Designing a minibinder for a TrmH family RNA methyltransferase

The target is a TrmH family RNA methyltransferase from Verrucomicrobiota, possibly one domain of the protein.

Target sequence: MFRKFLLKKTRVEEGRFLIEGWHLVDEAVKSGRALHAVVFDPEAKREAAEDALLKRVSRMAEEVFEASGSQLSALSDTRSSQGVVALVSRVGMDFSELLKGLPEAGPARLLLLDEVGDPGNCGSMVRAADWFGLDGVVFGKGCAELENGKTSRATMGGLFYLPVAVGVDLAAAVSELRRSGVQVFTTELDESAVSLRDFEFPERCALVIGNEARGVSAAISELADGKLFVERFGSGESLNAAVAAAVFLGKWRLESGE

Starting binder sequence: GDEEDERLVRRFREIYRELGPRIVRTRKRSPADALRKLRAILRVAREEDLAARVRIRRPADNPEIIQIDVDLEPEEEARRRRR

Computed backbone of the complex, before any changes:
């Protein structure tokens, strides 16, 4: 029953996914998410805050079950059981729904992921986008699955607060964004790229982060309004994609007049 | 109907085989849904030779809800406890 939700097919068909650990459960509750089921280990040691949360979720959830630590570990694609798993509704949305939620006027800030394959990088980018107050993140086709346990855990709850569109035809999305007055910039080293140091973000703007190995695809680069880069001051060949995203987002948000 | 009852039985049978839960809580707004769920749990309990202790109440903080708590244990353990 629950192990089926390790498969994308089941998550899509049922509109539900598994979250693991007290932190994600707490974030789901804080964000007003319904708990379809909670499974916990009655023999696991819990801190006072976790006991309080367990009592709260036991009164909220549609169903509650006890299970052993080994059974809970079997419900996770991570190595470490934290004594609780919950079944919640999926949070990934269509691109059209994300657009409808954007401010009609004034600032709009989006992060677009072009074939970012690592769950850790995807989750960290959602976490960073939430931290810096972006309006949403767009997962292009070929990205890691948002509601995969590794990705969702890496958001540290950001997926519950920030709109995330999934499975998006990114070329079509870029074209649509530009038609709606959102300027789109890729992050890539190129002779025509503008240094982040000298760049002033437009009020309505989207930033593209590319594949960890290949960078931004040519199709997306050709559709964008321009290209950005961050200078390398050291000798290393590359910067982790999620770390790079945080640098761009940091400058963007901290230098806005909000 | 009978089809919904069989679905609930299959669903809980799968949960029991996956988790072997000793405590099951379910919360329903409809008395009919609550009874249908309880029947499914008790049918699986009978199949698995489990003693079931059932508690049904409306929580004070949400009286629209019917809460069913079922404690499950092997019949052999339940009989030893009664001695």
């Amino acid at each position: 029953m629950f192990r089926k939700f390790l498969l994308k097919k089941t998550r899509v068909e049922e509109g539900r996914f598994l979250i693991e650990g007290w932190h994600l459960v707490d974030e789901a509750v804080k964000s007003g998410r319904a708990l379809h089921a909670v499974v916990f280990d009655p023999e696991a040691k819990r801190e006072a805050a976790e006991d309080a949360l367990l009592k709260r979720v036991s009164r909220m959830a549609e169903e509650v079950f006890e299970a052993s630590g080994s059974q809970l570990s079997a419900l996770s694609d991570t190595r470490s059981s934290q004594g609780v798993v919950a079944l919640v509704s999926r949070v990934g949305m269509d691109f059209s729904e994300l657009l409808k939620g954007l401010p009609e006027a004034g600032p709009a800030r989006l992060l677009l992921l072009d074939e970012v394959g690592d769950p850790g990088n995807c989750g960290s980018m959602v976490r960073a986008a939430d931290w810096f107050g972006l309006d949403g993140v767009v997962f292009g086709k070929g990205c890691a699955e948002l509601e995969n346990g590794k990705t969702s855990r890496a958001t540290m709850g950001g997926l519950f607060y920030l709109p995330v569109a999934v499975g998006v035809d990114l070329a079509a999305a870029v074209s649509e964004l530009r038609r709606s007055g959102v300027q789109v910039f890729t992050t890539e080293l190129d002779e025509s790229a503008v240094s982040l140091r000298d760049f002033e973000f437009p009020e309505r703007c989207a930033l593209v982060i590319g594949n960890e190995a290949r960078g931004v695809s040519a199709a997306i680069s050709e559709l964008a309004d321009g290209k950005l880069f961050v200078e390398r001051f050291g000798s290393g060949e590359s910067l982790n994609a999620a770390v790079a995203a945080a640098v761009f987002l940091g400058k963007w948000r901290l230098e806005s007049g909000e | 109907g009978d089809e919904e009852d069989e679905r609930l039985v299959r669903r809980f049978r799968e949960i029991y085989r996956e988790l072997g839960p000793r405590i099951v809580r379910t919360r329903k707004r409809s008395p009919a849904d609550a009874l249908r769920k309880l029947r499914a749990i008790l049918r699986v309990a009978r199949e698995e030779d489990l003693a079931a202790r059932v508690r049904i109440r409306r929580p004070a903080d949400n009286p629209e809800i019917i809460q069913i708590d079922v404690d499950l244990e092997p019949e052999e353990e339940a009989r030893r406890r009664r001695r």

All structures and binding effects here are computed rather than measured, so they may be mistaken.

1. What does R27Y, in the binder's first strand, do to the starting design? Prediction: The variant is expected to be a weaker binder. R27 lies against target R59, hydrogen bonds to its backbone, and pairs backbone to backbone with target E62. Tyrosine still touches R59 and adds contact with target S58, including a hydrogen bond to its backbone, but both original bonds disappear. Elsewhere, binder E14 loses its salt bridge to target K4, and binder L19 and P21 lose contact with target A67 and F65, respectively. The rigid ring may fit poorly enough to shift the strand. The starting design remains the running best.

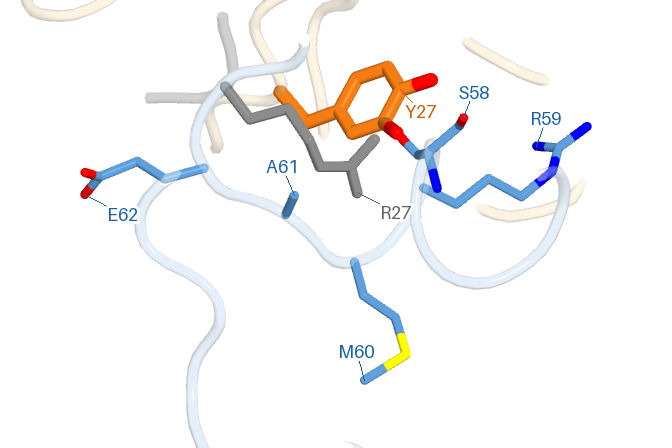
R27Y beside target residues S58 to E62, with the old side chain gray, the new one orange and the target's residues blue. Throughout, dashed lines are the polar contacts of just the one model drawn; a bond that most other predictions lack is treated as absent in the text.

2. How does R11K, in the binder's first helix, compare with the running best? Prediction: The predicted effect is negative. R11 rests against target M1 and forms a salt bridge with target E63. Lysine keeps the M1 contact but loses that bridge, and the one between binder E14 and target K4 also goes. Both side chains are positive, so the likely difference is geometry: arginine reaches farther and offers a broad, flat group to a carboxylate. R11 stays.

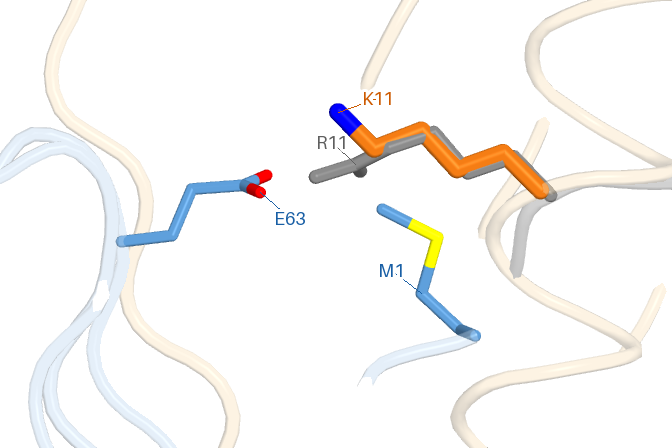
R11K with target M1 and E63.

3. What follows from G20D, in the loop after the binder's first helix? Prediction: Expected binding is about the same. Glycine only grazes target Q71, and aspartate does likewise, so the new charge finds no partner. The salt bridge from binder E14 to target K4 vanishes here too, without evident cost, which suggests that it contributed little to the earlier losses. The edit is not kept.

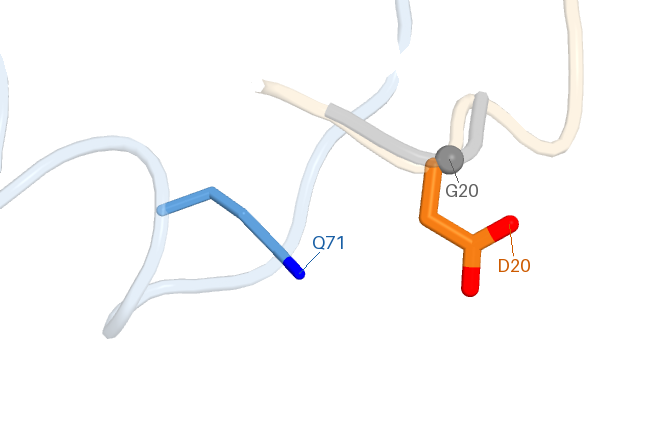
G20D with target Q71.

4. What happens with E18G, near the end of the binder's first helix? Prediction: This is a far poorer predicted binder. E18 sits against target M1, F2 and R3 and hydrogen bonds to the backbone of each. A carboxylate suits such a spot because the first turn of a helix exposes backbone NH groups that lack partners. Glycine gives all of this up for a faint contact with target Q71, and binder L19 loses touch with target A67. Glycine may also loosen the binder's own helix. E18 is retained.

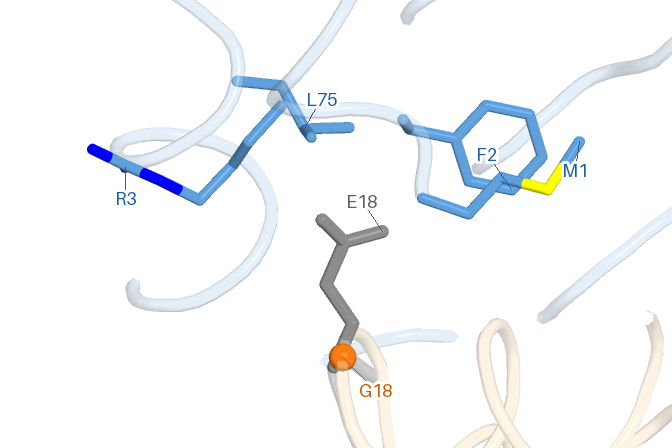
E18G with target M1, F2, R3 and L75.

5. And what of I23R, in the binder's first strand? Prediction: The predicted effect is positive. Isoleucine and arginine both lie against target E66 and share a backbone hydrogen bond with it, while the salt bridge from binder D61 to target R59 is lost in the variant. These contacts do not explain the gain. A positive charge near E66 could help, but no salt bridge appears there. The variant with I23R becomes the running best.

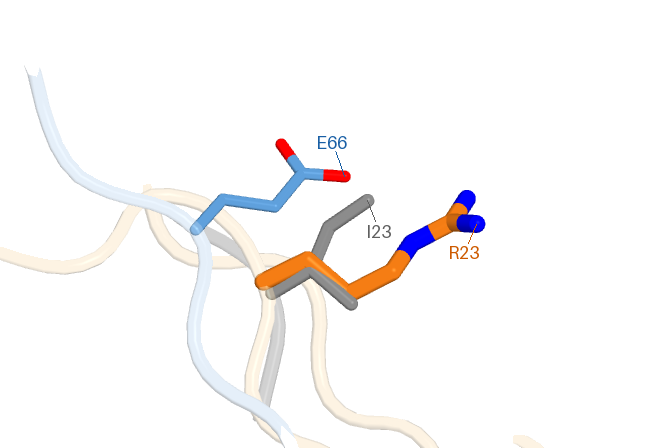
I23R with target E66.

6. Where does I15A, in the binder's first helix, leave the design? Prediction: Binding is expected to be much weaker. I15 nestles among target M1, F2 and F65, a hydrophobic group well suited to a branched hydrocarbon side chain. Alanine still touches M1 and F65 but no longer reaches F2, probably leaving a gap. Binder E14 gains a hydrogen bond to the backbone of target M1, while binder R11 comes close to target R16, a like charge that may add to the cost. The running best keeps I15.

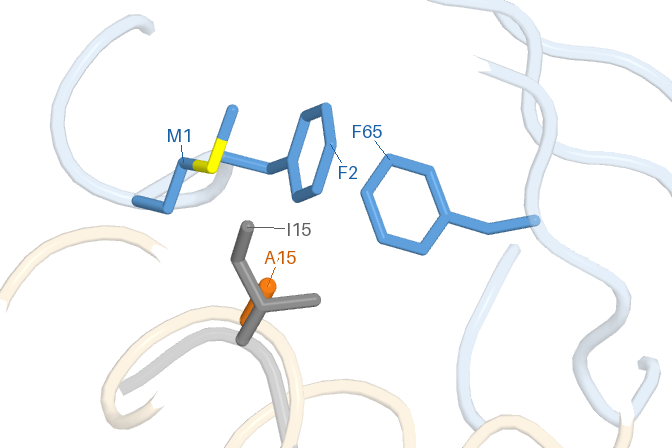
I15A with target M1, F2 and F65.

7. What is the effect of L19S, at the end of that binder helix? Prediction: The predicted effect is strongly negative. L19 fits among target F2, V39, F65 and A67, and its backbone hydrogen bonds to target Q71. With serine, the complex cannot be modelled reliably, so the new contacts are unknown. A reasonable inference is that a small polar side chain cannot replace leucine as a hydrophobic anchor. L19 stays.

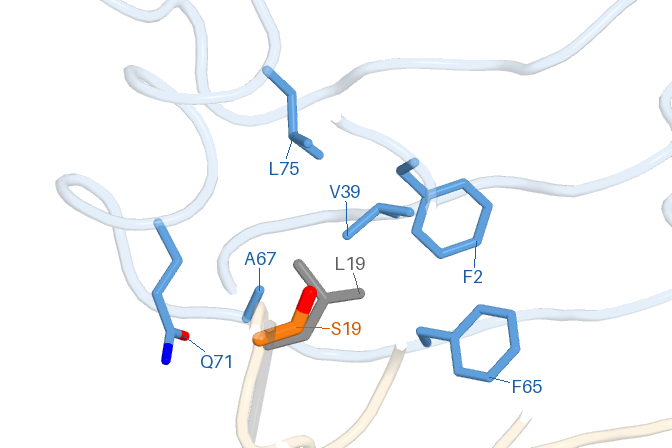
L19S with target F2, V39, F65, A67, Q71 and L75.

8. How does the binder respond to the loop edit D61E? Prediction: The predicted effect is neutral. In the running best, D61 makes only marginal contact with target R59. Glutamate carries the same charge on a longer side chain, yet it too merely brushes R59, and the salt bridge of the starting design does not return. D61 is left in place.

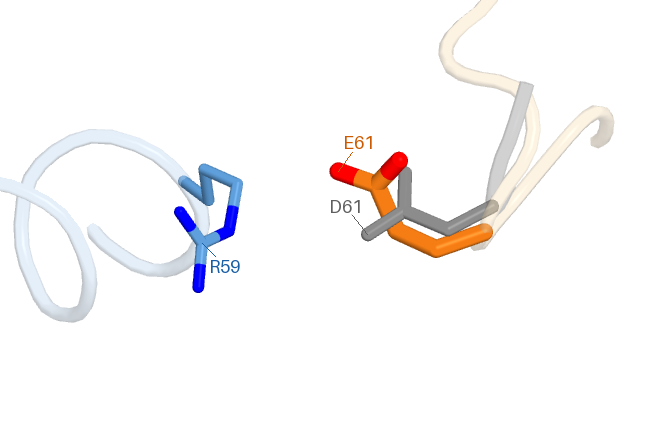
D61E with target R59.

9. What does R23F bring to the binder's first strand? Prediction: The variant is a better predicted binder. Phenylalanine keeps arginine's contact and backbone hydrogen bond with target E66, and also lies against target V64. The ring plausibly helps by covering nonpolar surface on the valine. Evidently this position does not need a positive charge, even beside a glutamate. The running best now carries F23.

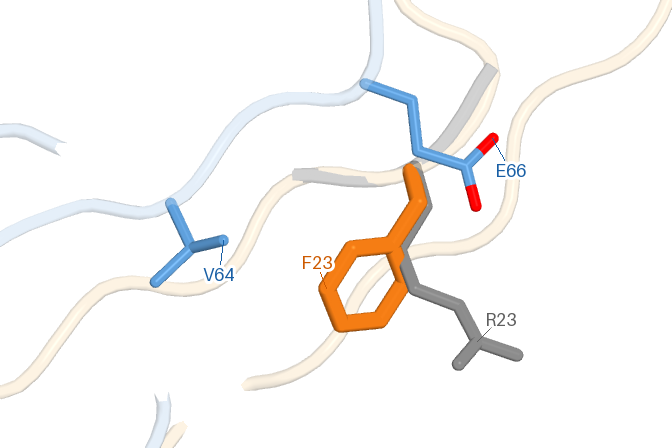
R23F with target V64 and E66.

10. What about F23H at the same binder position? Prediction: A weaker binder is expected. Histidine still touches target E66, but it loses the backbone hydrogen bond to that residue and the contact with target V64. Being aromatic is apparently not enough: the smaller, more polar ring may cover this surface less well and hold the strand less firmly against the target. F23 remains.

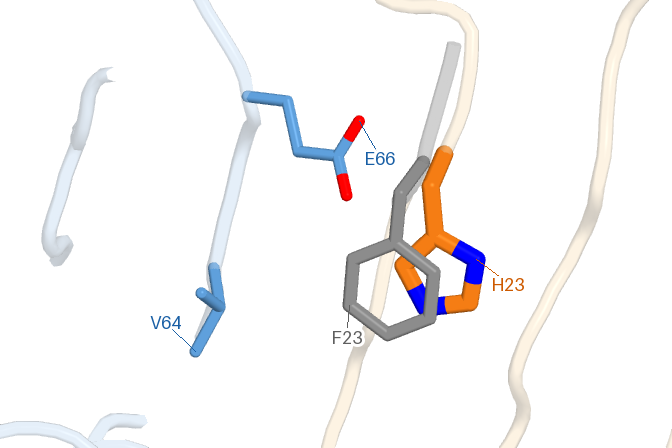
F23H with target V64 and E66.

11. How does E18L fare in the binder's first helix? Prediction: The predicted effect is large and negative. The contacts and hydrogen bonds that E18 makes with target M1, F2 and R3 all disappear, leaving a hydrogen bond from the leucine's backbone to target Q71. Leucine has bulk and favors helices, so the similar result with glycine is unlikely to reflect only size or flexibility. Both replacements lack a side chain that can accept hydrogen bonds, which points to the carboxylate as the important feature. E18 stays.

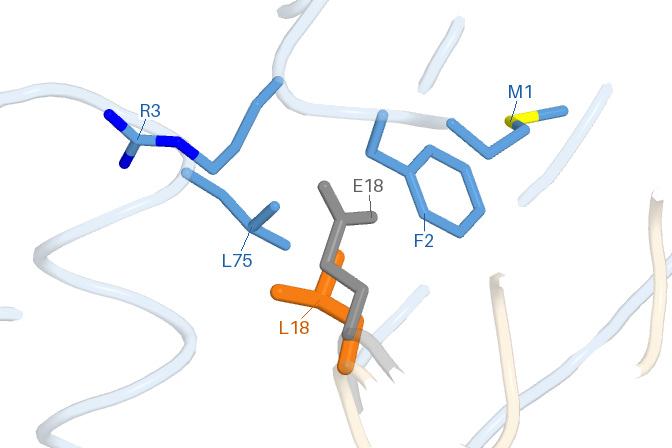
E18L with target M1, F2, R3 and L75.

12. What comes of R27Q in the binder's first strand? Prediction: The variant is expected to bind about as well as the running best. Glutamine preserves arginine's contact with target R59, the hydrogen bond to that residue's backbone, and the backbone pairing with target E62. It adds hydrogen bonds to the backbone of target S58 and A61, with no net gain. A flexible hydrogen bond donor seems to suffice here, charged or not. R27 is kept.

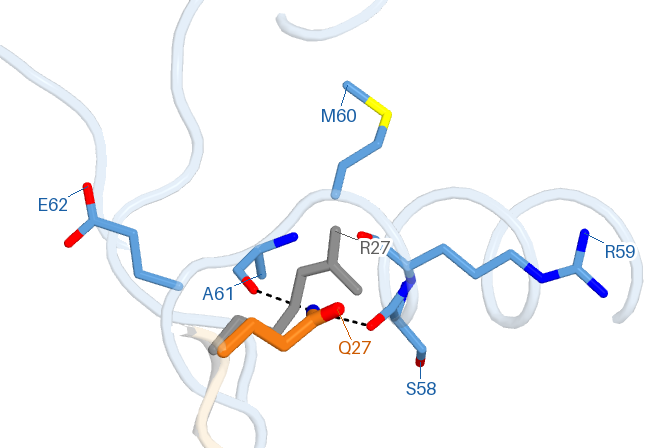
R27Q with target S58, R59, M60, A61 and E62.

13. What does R27Y do in a binder that now carries F23? Prediction: It makes a much poorer predicted binder than the running best. Tyrosine touches target S58, R59 and A61 and hydrogen bonds to the S58 backbone. As before, the bond to the R59 backbone and the pairing with target E62 are lost. This time binder R25 also loses its own hydrogen bond to S58, perhaps displaced by the tyrosine. Arginine and glutamine both preserve the E62 pairing, so its loss is a plausible cause in both tyrosine variants. The edit is dropped.

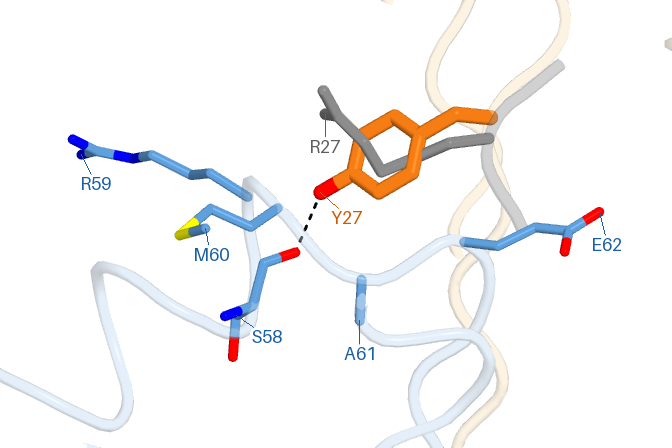
R27Y with target S58, R59, M60, A61 and E62.

14. What results from R25L, along the same binder strand? Prediction: The predicted effect is negative. Leucine maintains arginine's contact and backbone pairing with target V64, but its hydrocarbon side chain cannot supply the hydrogen bond to the backbone of target S58. That missing bond probably accounts for the decline. The running best keeps R25.

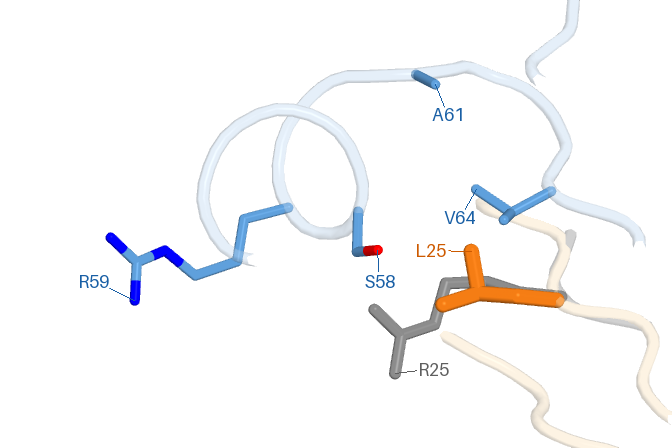
R25L with target S58, R59, A61 and V64.

15. How does P21A, in the loop before that binder strand, compare? Prediction: Expected binding is essentially unchanged. Proline rests against target F65, whereas alanine only skims target E66, and binder R11 loses its contact with target M1. Neither lost contact seems essential, perhaps because binder F12, I15, L19 and V24 still surround F65. P21 stays.

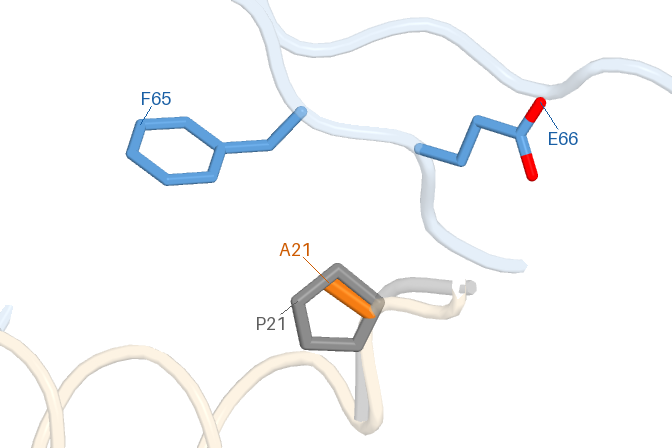
P21A with target F65 and E66.

The best design overall comes from variant 9. It differs from the start only by I23F, reached through I23R and then R23F. It is expected to be a much stronger binder than the starting design, and its interface is modelled with confidence.

Final binder sequence: GDEEDERLVRRFREIYRELGPRFVRTRKRSPADALRKLRAILRVAREEDLAARVRIRRPADNPEIIQIDVDLEPEEEARRRRR

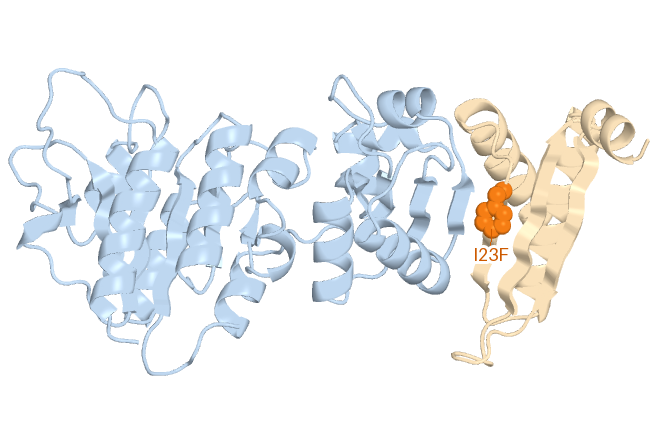
The whole final complex, with the target pale blue, the binder pale orange and the side chain that differs from the start shown as orange spheres.

What does this target want from a binder? On the binder's first helix, the predictions favor sizeable hydrophobic side chains, I15 and L19, against the patch around target F2 and F65. They favor glutamate at binder position 18 to bond with the backbone of target M1, F2 and R3, and arginine at position 11 to reach target E63. Binder F12, V24 and K37 also contact the target but were never varied.

Along the binder's first strand, the predictions favor backbone pairing with target E62, V64 and E66. The preferred side chains are phenylalanine at position 23 to cover target V64, arginine at 25 to bond with the backbone of target S58, and arginine or glutamine at 27 to bond with that of target R59. Binder loop positions 20, 21 and 61 tolerate the edits tried. The predictions argue against shrinking I15 or L19, removing the carboxylate of E18, and placing lysine at 11, histidine at 23, leucine at 25 or tyrosine at 27.